Client: A tyrosine on one helix of bacterial phosphopantetheine adenylyltransferase sits amid the site that my 63-residue minibinder is meant to cover.

The target sequence is: MHVVYPGSFDPLTNGHLDVIQRASRLFEKVTVAVLENPSKRGQYLFSAEERLAIIREATAHLANVEAATFSGLLVDFVRRVGAQAIVKGLRAVSDYEYELQMAHLNRQLYPGLETLFILAATRYSFVSSTMVKEIARYGGDVSKLVPPATLRALKAKLGQ

The starting binder is: EILYNVKVYYFDDGKLEKEEFKENATNKEIKEIIKEAIEAIDKGKDVIIFIYDMEGNLVIIIM

Consultant: That is target Tyr96. Every structure and outcome here is a computed prediction, untested by experiment. The binder's first helix lies across target Val93, Tyr96 and Glu97 and reaches Leu119 and Thr122, while its last strand pairs with the target strand carrying Phe117.

Client: Tell me whether binder Ile61 to Thr leaves predicted binding better or worse than at the start.

Consultant: Better, by prediction. On the binder's last strand, threonine keeps isoleucine's backbone pairing with target Phe117 and contact with Leu116, and adds backbone pairing with Thr115. Both branched residues suit strands, but the smaller may let these strands close further. This candidate becomes the current lead.

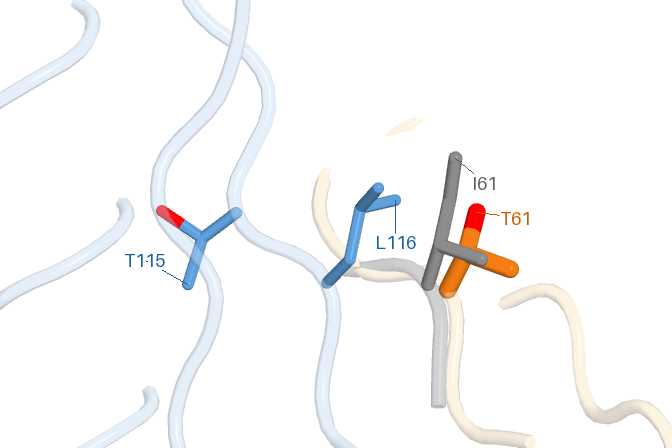
Binder Ile61 to Thr, with the old side chain gray, the new one orange, and target Thr115 and Leu116 blue. The close-ups each come from a single predicted structure, whose polar contacts are dashed; the text counts only contacts that most of the models share.

Client: Would weaker binding be expected on adding Asp13 to Lys, Ile34 to Leu, Ile51 to Val and Leu58 to Lys?

Consultant: No, better binding is expected. Binder Lys58, in a loop, keeps the backbone hydrogen bond to target Arg107 and adds a salt bridge with Glu114. Helix residue 34 trades target Leu90 for Val93 while staying against Tyr96. Strand residue 51 largely withdraws from that tyrosine, and loop residue 13 has no lasting target contact either way. The salt bridge may help, but no substitution is isolated. All four enter the current lead.

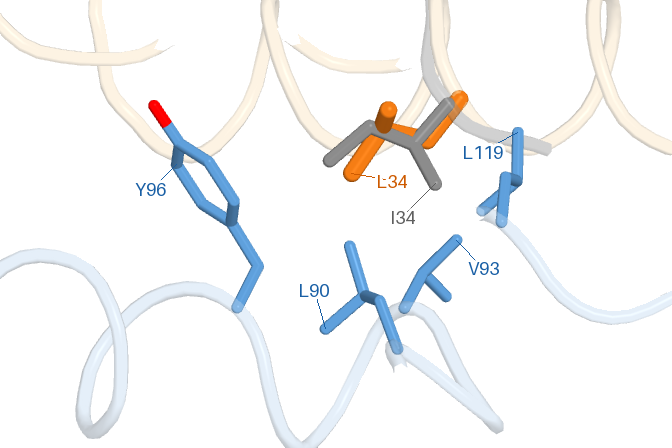
Binder Ile34 to Leu, with target Leu90, Val93, Tyr96 and Leu119.

Client: If binder Asp42 to Glu were made, would modelled binding suffer?

Consultant: Yes, predicted binding suffers. From the binder helix, aspartate nestles against target Thr122 and hydrogen bonds to both its backbone and side chain. Glutamate keeps only the side-chain bond, and the helix loses contacts with target Leu119 and Ala121. The charge is the same, so the extra length probably spoils the fit.

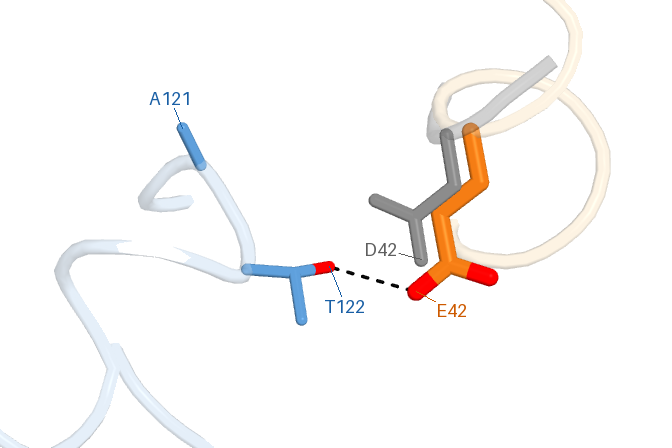
Binder Asp42 to Glu, beside target Ala121 and Thr122.

Client: What's the verdict on Asn27 to Trp, Lys35 to Val, Asp42 to Phe and Lys58 to Trp together?

Consultant: Very unfavourable, with far weaker predicted binding. In the current lead, these binder residues meet target Tyr96 and Glu97, Val93, Thr122, and Arg107 and Glu114, respectively. The candidate cannot be placed reliably, so its contacts are unknown. Losing several polar interactions at once is a plausible cause.

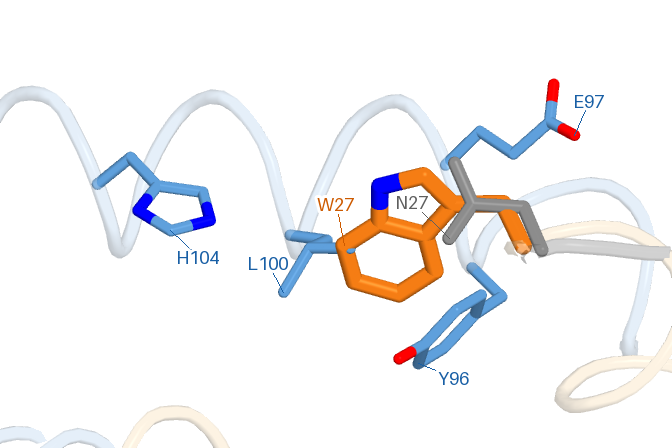
Binder Asn27 to Trp, laid onto the earlier design's pose, with target Tyr96, Glu97, Leu100 and His104.

Client: I'm deciding whether to order the Lys31 to Leu variant. Is it predicted to bind better or worse than the current lead?

Consultant: Worse; modelled binding drops. This binder helix lysine rests against target Val93 and Tyr96 and forms a salt bridge with Glu97. Leucine preserves the nonpolar contacts but cannot pair with the acid, which suggests that the charge matters.

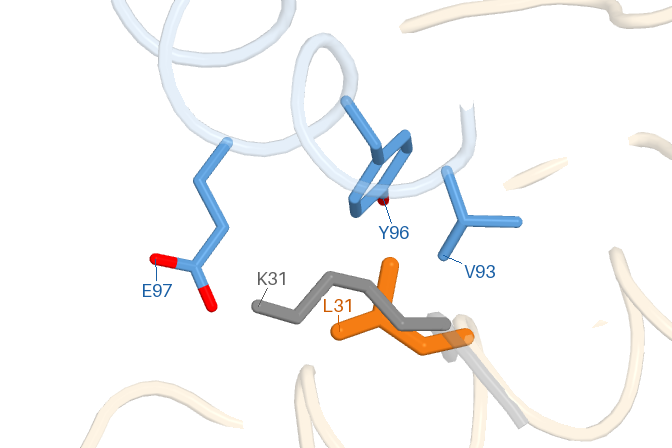
Binder Lys31 to Leu, with target Val93, Tyr96 and Glu97.

Client: Choose one label for binder Ile38 to Ala: beneficial, detrimental or neutral.

Consultant: Detrimental, as computed. Alanine on the helix still touches target Leu119, as isoleucine does, but a methyl group presumably covers less of that greasy side chain. New contacts from the binder's last strand to target Leu100 and Leu90 do not make up the difference.

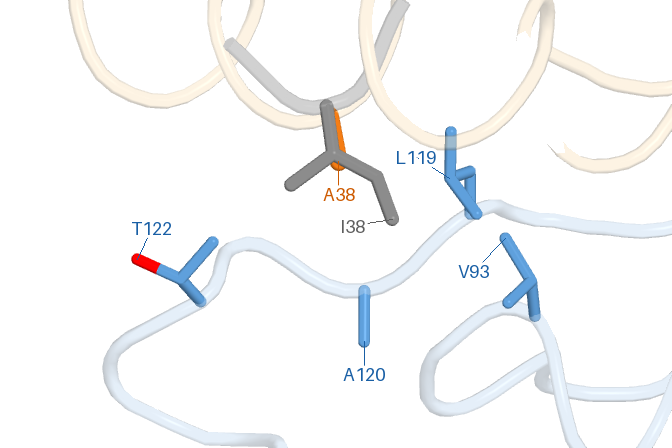
Binder Ile38 to Ala, near target Val93, Leu119, Ala120 and Thr122.

Client: Tell me whether Val59 to Arg leaves the binder better or worse off than the current lead.

Consultant: Worse, in the prediction. Both residues meet target His104 from the binder's last strand. Arginine adds a backbone hydrogen bond to target Arg107, but also brings its positive charge close to that residue's, and repulsion probably outweighs the gain.

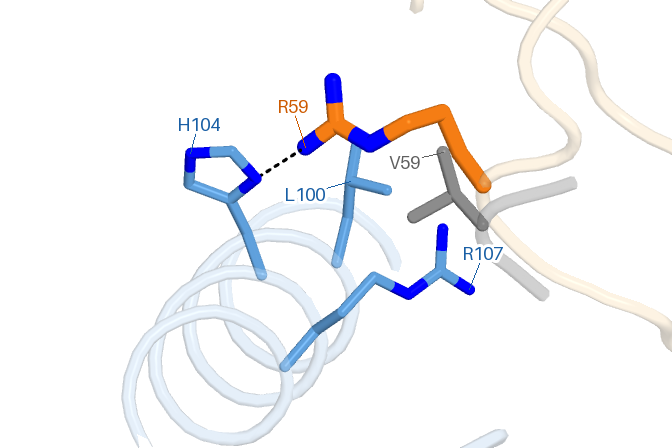
Binder Val59 to Arg, with target Leu100, His104 and Arg107.

Client: Would the Asp42 to Ser candidate be expected to bind less well?

Consultant: Yes, far weaker binding is predicted. Serine holds none of aspartate's hydrogen bonds to target Thr122, and binder Leu34 and Ile38 lose target Val93 and Leu119, respectively. Serine may be too short, or lack the charge, to secure this end of the helix.

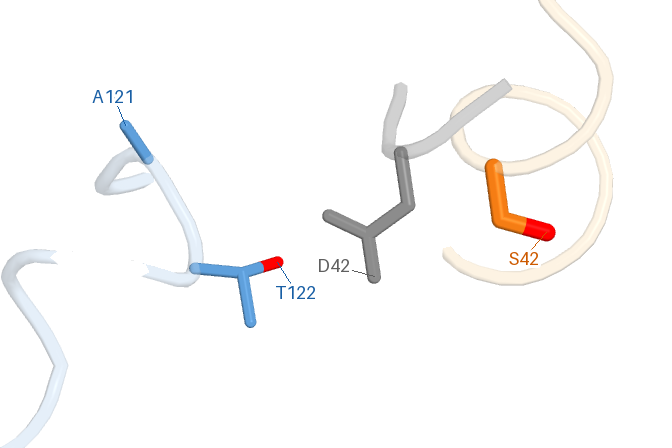
Binder Asp42 to Ser, beside target Ala121 and Thr122.

Client: If Asn27 to Ser, Leu34 to Ile, Ile60 to Pro and Thr61 to Ile were made, would computed binding suffer?

Consultant: Yes, predicted binding suffers badly. Binder residue 60 gives up target Tyr96 and Leu100 and only grazes Phe117, while residue 61 loses its backbone pairing. Proline has no amide hydrogen and fits strands poorly, making it a likely but unproven culprit. On the helix, binder Ser27 hydrogen bonds to target Glu97 and Ile34 exchanges target Val93 for Leu119, without rescuing the candidate.

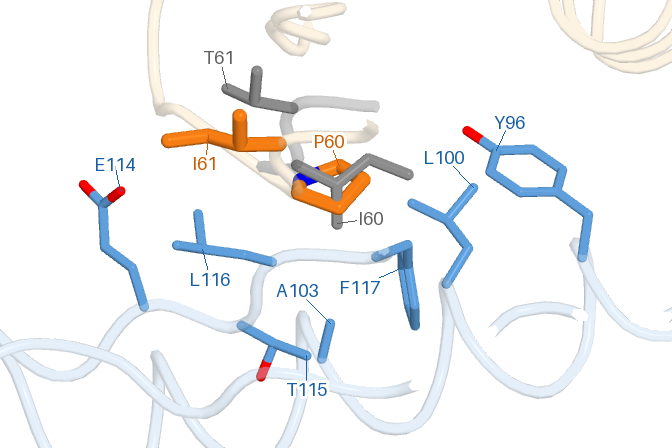
Binder Ile60 to Pro and Thr61 to Ile, with target Tyr96, Leu100, Thr115, Leu116 and Phe117.

Client: What's the verdict on binder Ile38 to Asp?

Consultant: Strongly unfavourable, with much weaker computed binding. The contact with target Leu119 disappears, and neighbouring binder helix residues lose target Val93 and Ala121. A carboxylate is costly to bury against leucine, which may explain why it fares worse than alanine.

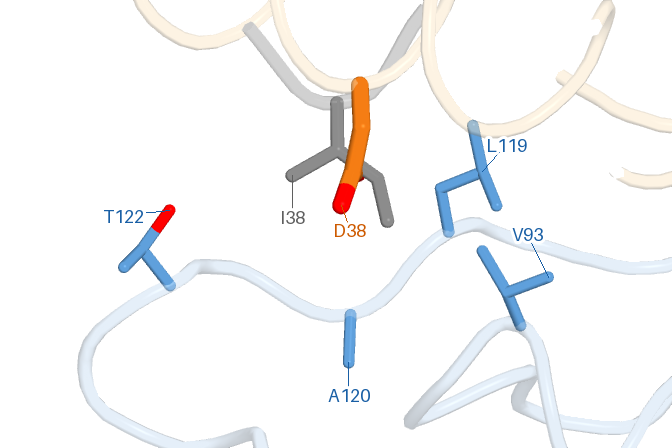
Binder Ile38 to Asp, near target Val93, Leu119, Ala120 and Thr122.

Client: I'm considering ordering Ile38 to Trp, Ile41 to Asn, Lys58 to Arg and Ile62 to Tyr in one binder. Better or worse?

Consultant: Far worse; expected binding drops steeply. Binder Trp38 spreads beyond target Leu119 to the stretch from Leu90 to Val93, and Tyr62 adds target Leu90 and Tyr96. However, binder Asn41 largely loses isoleucine's hold on target Leu119 and Ala121, and Arg58 keeps the salt bridge but drops the bond to target Arg107. Binder Asp42 also loses the backbone of target Thr122. The added bulk may displace the helix, though the blame cannot be divided.

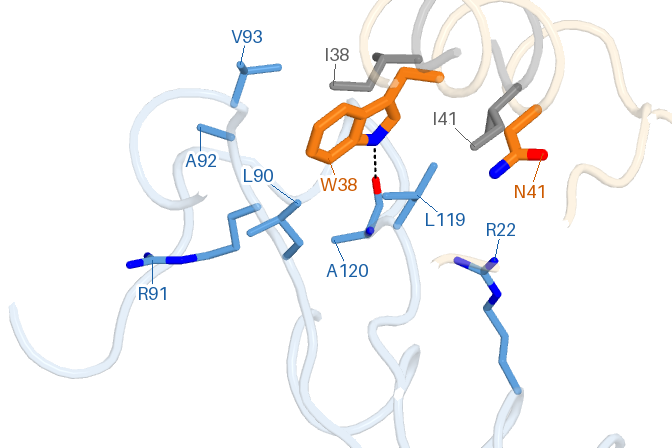
Binder Ile38 to Trp and Ile41 to Asn, with target Arg22, Leu90, Val93, Leu119 and Ala120.

Client: Choose a label for Tyr4 to Leu, Lys35 to Ile, Ile38 to His and Thr61 to Trp: beneficial, detrimental or neutral.

Consultant: Severely detrimental, by prediction. Binder Trp61 keeps the strand pairing and adds target Met1 and Glu114, while Leu4 and His38 still reach target Leu100 and Leu119, respectively. But binder residue 35 now only brushes target Val93, and binder Met63 loses its backbone bond to target Arg22. These contacts do not readily explain so large a drop.

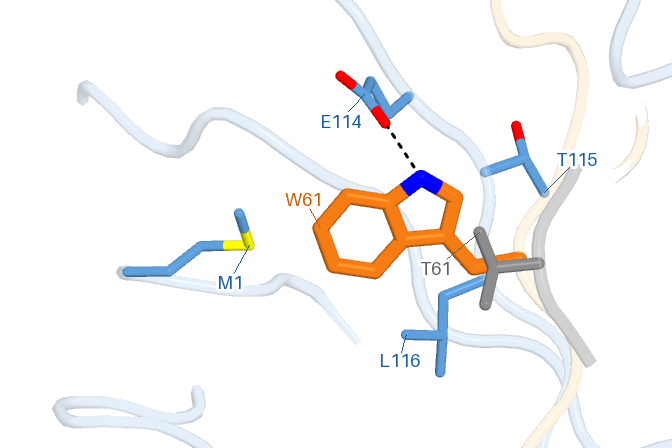
Binder Thr61 to Trp, with target Met1, Glu114, Thr115 and Leu116.

Client: Tell me whether binder Lys31 to Glu is predicted to bind better or worse than the current lead.

Consultant: Worse, as modelled. Contacts with target Val93 and Tyr96 survive, but the salt bridge with Glu97 gives way to neighbouring negative charges. Together with the leucine result, this points to the value of a positive charge here.

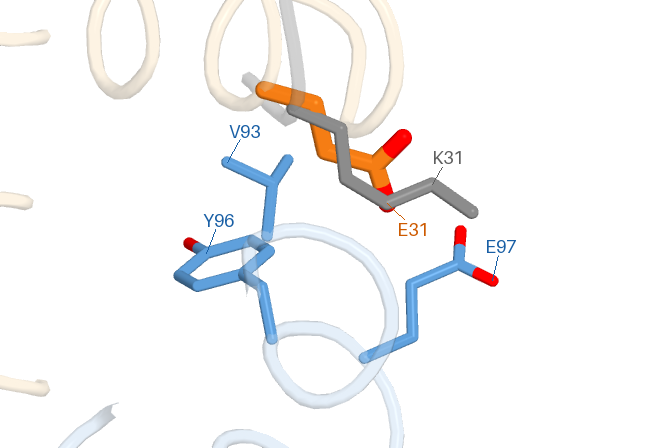
Binder Lys31 to Glu, with target Val93, Tyr96 and Glu97.

Client: Would weaker binding be expected from binder Lys58 to Asp?

Consultant: Yes, weaker binding is predicted. The loop loses its backbone bond to target Arg107 and its salt bridge with Glu114, which now faces another acid. Repulsion plausibly pushes the loop away.

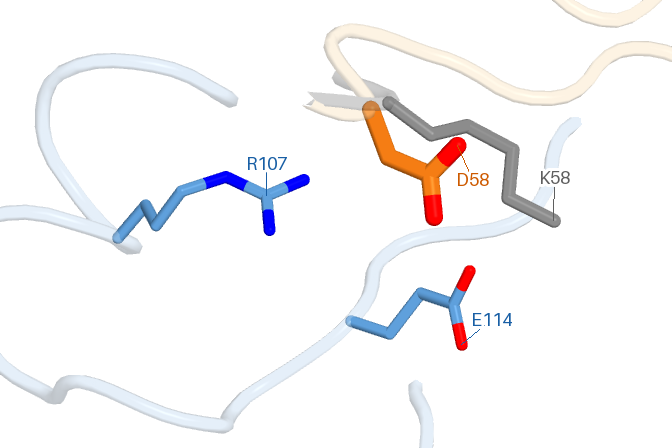
Binder Lys58 to Asp, beside target Arg107 and Glu114.

Client: If binder Ile60 to Val were made, would modelled binding suffer?

Consultant: No, predicted binding actually improves. This strand residue stays against target Leu100 and Phe117 but no longer reaches Tyr96. The contacts alone do not explain the gain; perhaps a smaller branched side chain seats more easily. Val60 joins the current lead.

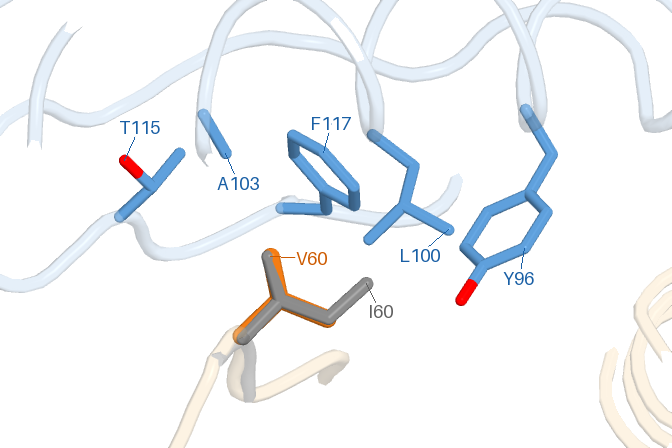
Binder Ile60 to Val, with target Tyr96, Leu100, Ala103 and Phe117.

Client: What's the verdict on Asn27 to Glu, Leu34 to Asn, Asp42 to Val and Ile62 to Thr?

Consultant: Very unfavourable, with far weaker predicted binding. No trustworthy bound arrangement emerges, so only the old contacts offer clues. Binder residue 27 would put an acid by target Glu97, and valine cannot reproduce aspartate's bonds to target Thr122. Binder residues 34 and 62, both against target Tyr96, become more polar. Any of these could contribute.

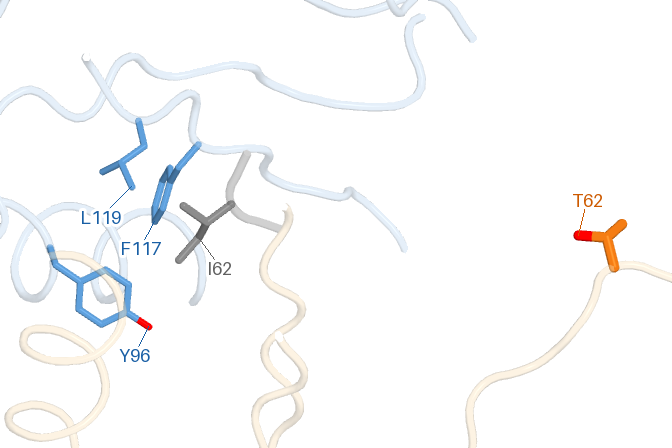
Binder Ile62 to Thr, laid onto the earlier design's pose, with target Tyr96, Phe117 and Leu119.

Client: I'm weighing an order for Tyr4 to Thr, Ala37 to Thr, Asp42 to Met and Thr61 to Ser. Is that expected to bind better or worse?

Consultant: Much worse; computed binding falls sharply. Binder Met42 loses target Thr122, and loop residue 4 loses its hydrogen bond to target His104 and most of its contact with Leu100. Binder Ser61 keeps the strand pairing but leaves target Leu116, while helix residue 37 stays marginal to target Leu119. The loss of Asp42 fits the earlier results, but is not isolated here.

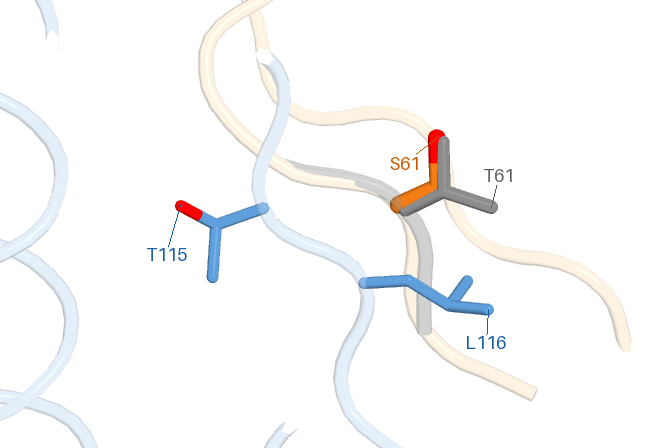
Binder Thr61 to Ser, beside target Thr115 and Leu116.

Client: Choose one label for binder Asp42 to Phe alone: beneficial, detrimental or neutral.

Consultant: Highly detrimental, in the prediction. The ring cannot replace aspartate's hydrogen bonds and scarcely reaches target Thr122, and the helix sheds contacts with target Tyr96, Leu119 and Ala121. This substitution could by itself account for the poor showing of the earlier combination containing it.

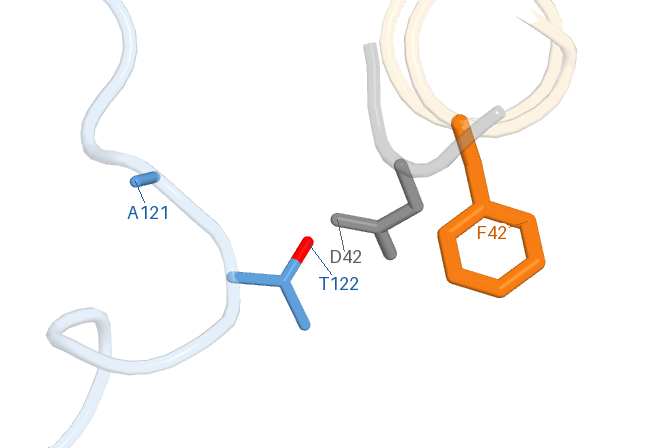
Binder Asp42 to Phe, beside target Ala121 and Thr122.

Client: Tell me whether binder Phe50 to Lys leaves computed binding better or worse than the current lead's.

Consultant: Worse, as predicted. Neither residue makes a lasting target contact from the binder's third strand, and binder Lys58 even regains a salt bridge with target Glu114 that the current lead lacks. The interface does not explain the result; phenylalanine may support the binder's own fold.

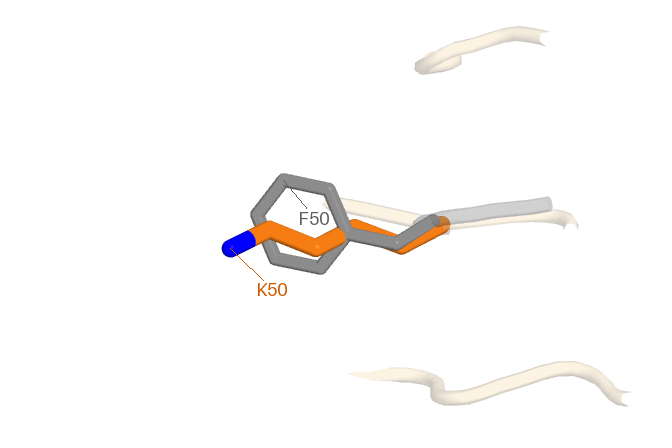
Binder Phe50 to Lys, with no target residue close enough to be drawn.

Client: Which design comes out best overall?

Consultant: The one carrying Asp13 to Lys, Ile34 to Leu, Ile51 to Val, Leu58 to Lys, Ile60 to Val and Ile61 to Thr. Its predicted binding is far better than the starting binder's, and its interface is modelled with confidence.

Its sequence is: EILYNVKVYYFDKGKLEKEEFKENATNKEIKEILKEAIEAIDKGKDVIIFVYDMEGNKVVTIM

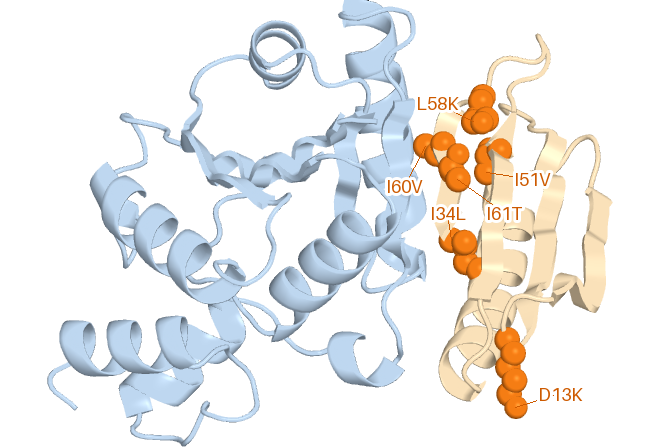
The whole final complex, with the target pale blue, the binder pale orange and side chains that differ from the start as orange spheres.

Client: What does this target want from a binder?

Consultant: The predictions favor a strand that pairs with the backbone of target Thr115, Phe117 and Leu119. Compact branched residues suit it: binder Val60 against target Leu100 and Phe117, and binder Thr61 against target Leu116. Binder Ile30, Leu34 and Ile62 give target Tyr96 nonpolar company.

On the binder helix, they favor aspartate at 42 for hydrogen bonding to target Thr122, where even glutamate falls short. They also favor a substantial aliphatic side chain at 38 against target Leu119, and lysine at 31 opposite target Glu97. In the binder loop, lysine at 58 does better than aspartate near target Glu114, although its salt bridge comes and goes.

They argue against acids at binder positions 31, 38 and 58, arginine at 59 beside target Arg107, and lysine in place of binder Phe50. Proline in the pairing strand and tryptophan at binder 38 or 61 are suspect too, though seen only in combinations. Reaching more of the target is no guarantee of better predicted binding, so keep the strand pairing, the helix's hydrogen bonds and the matched charges intact.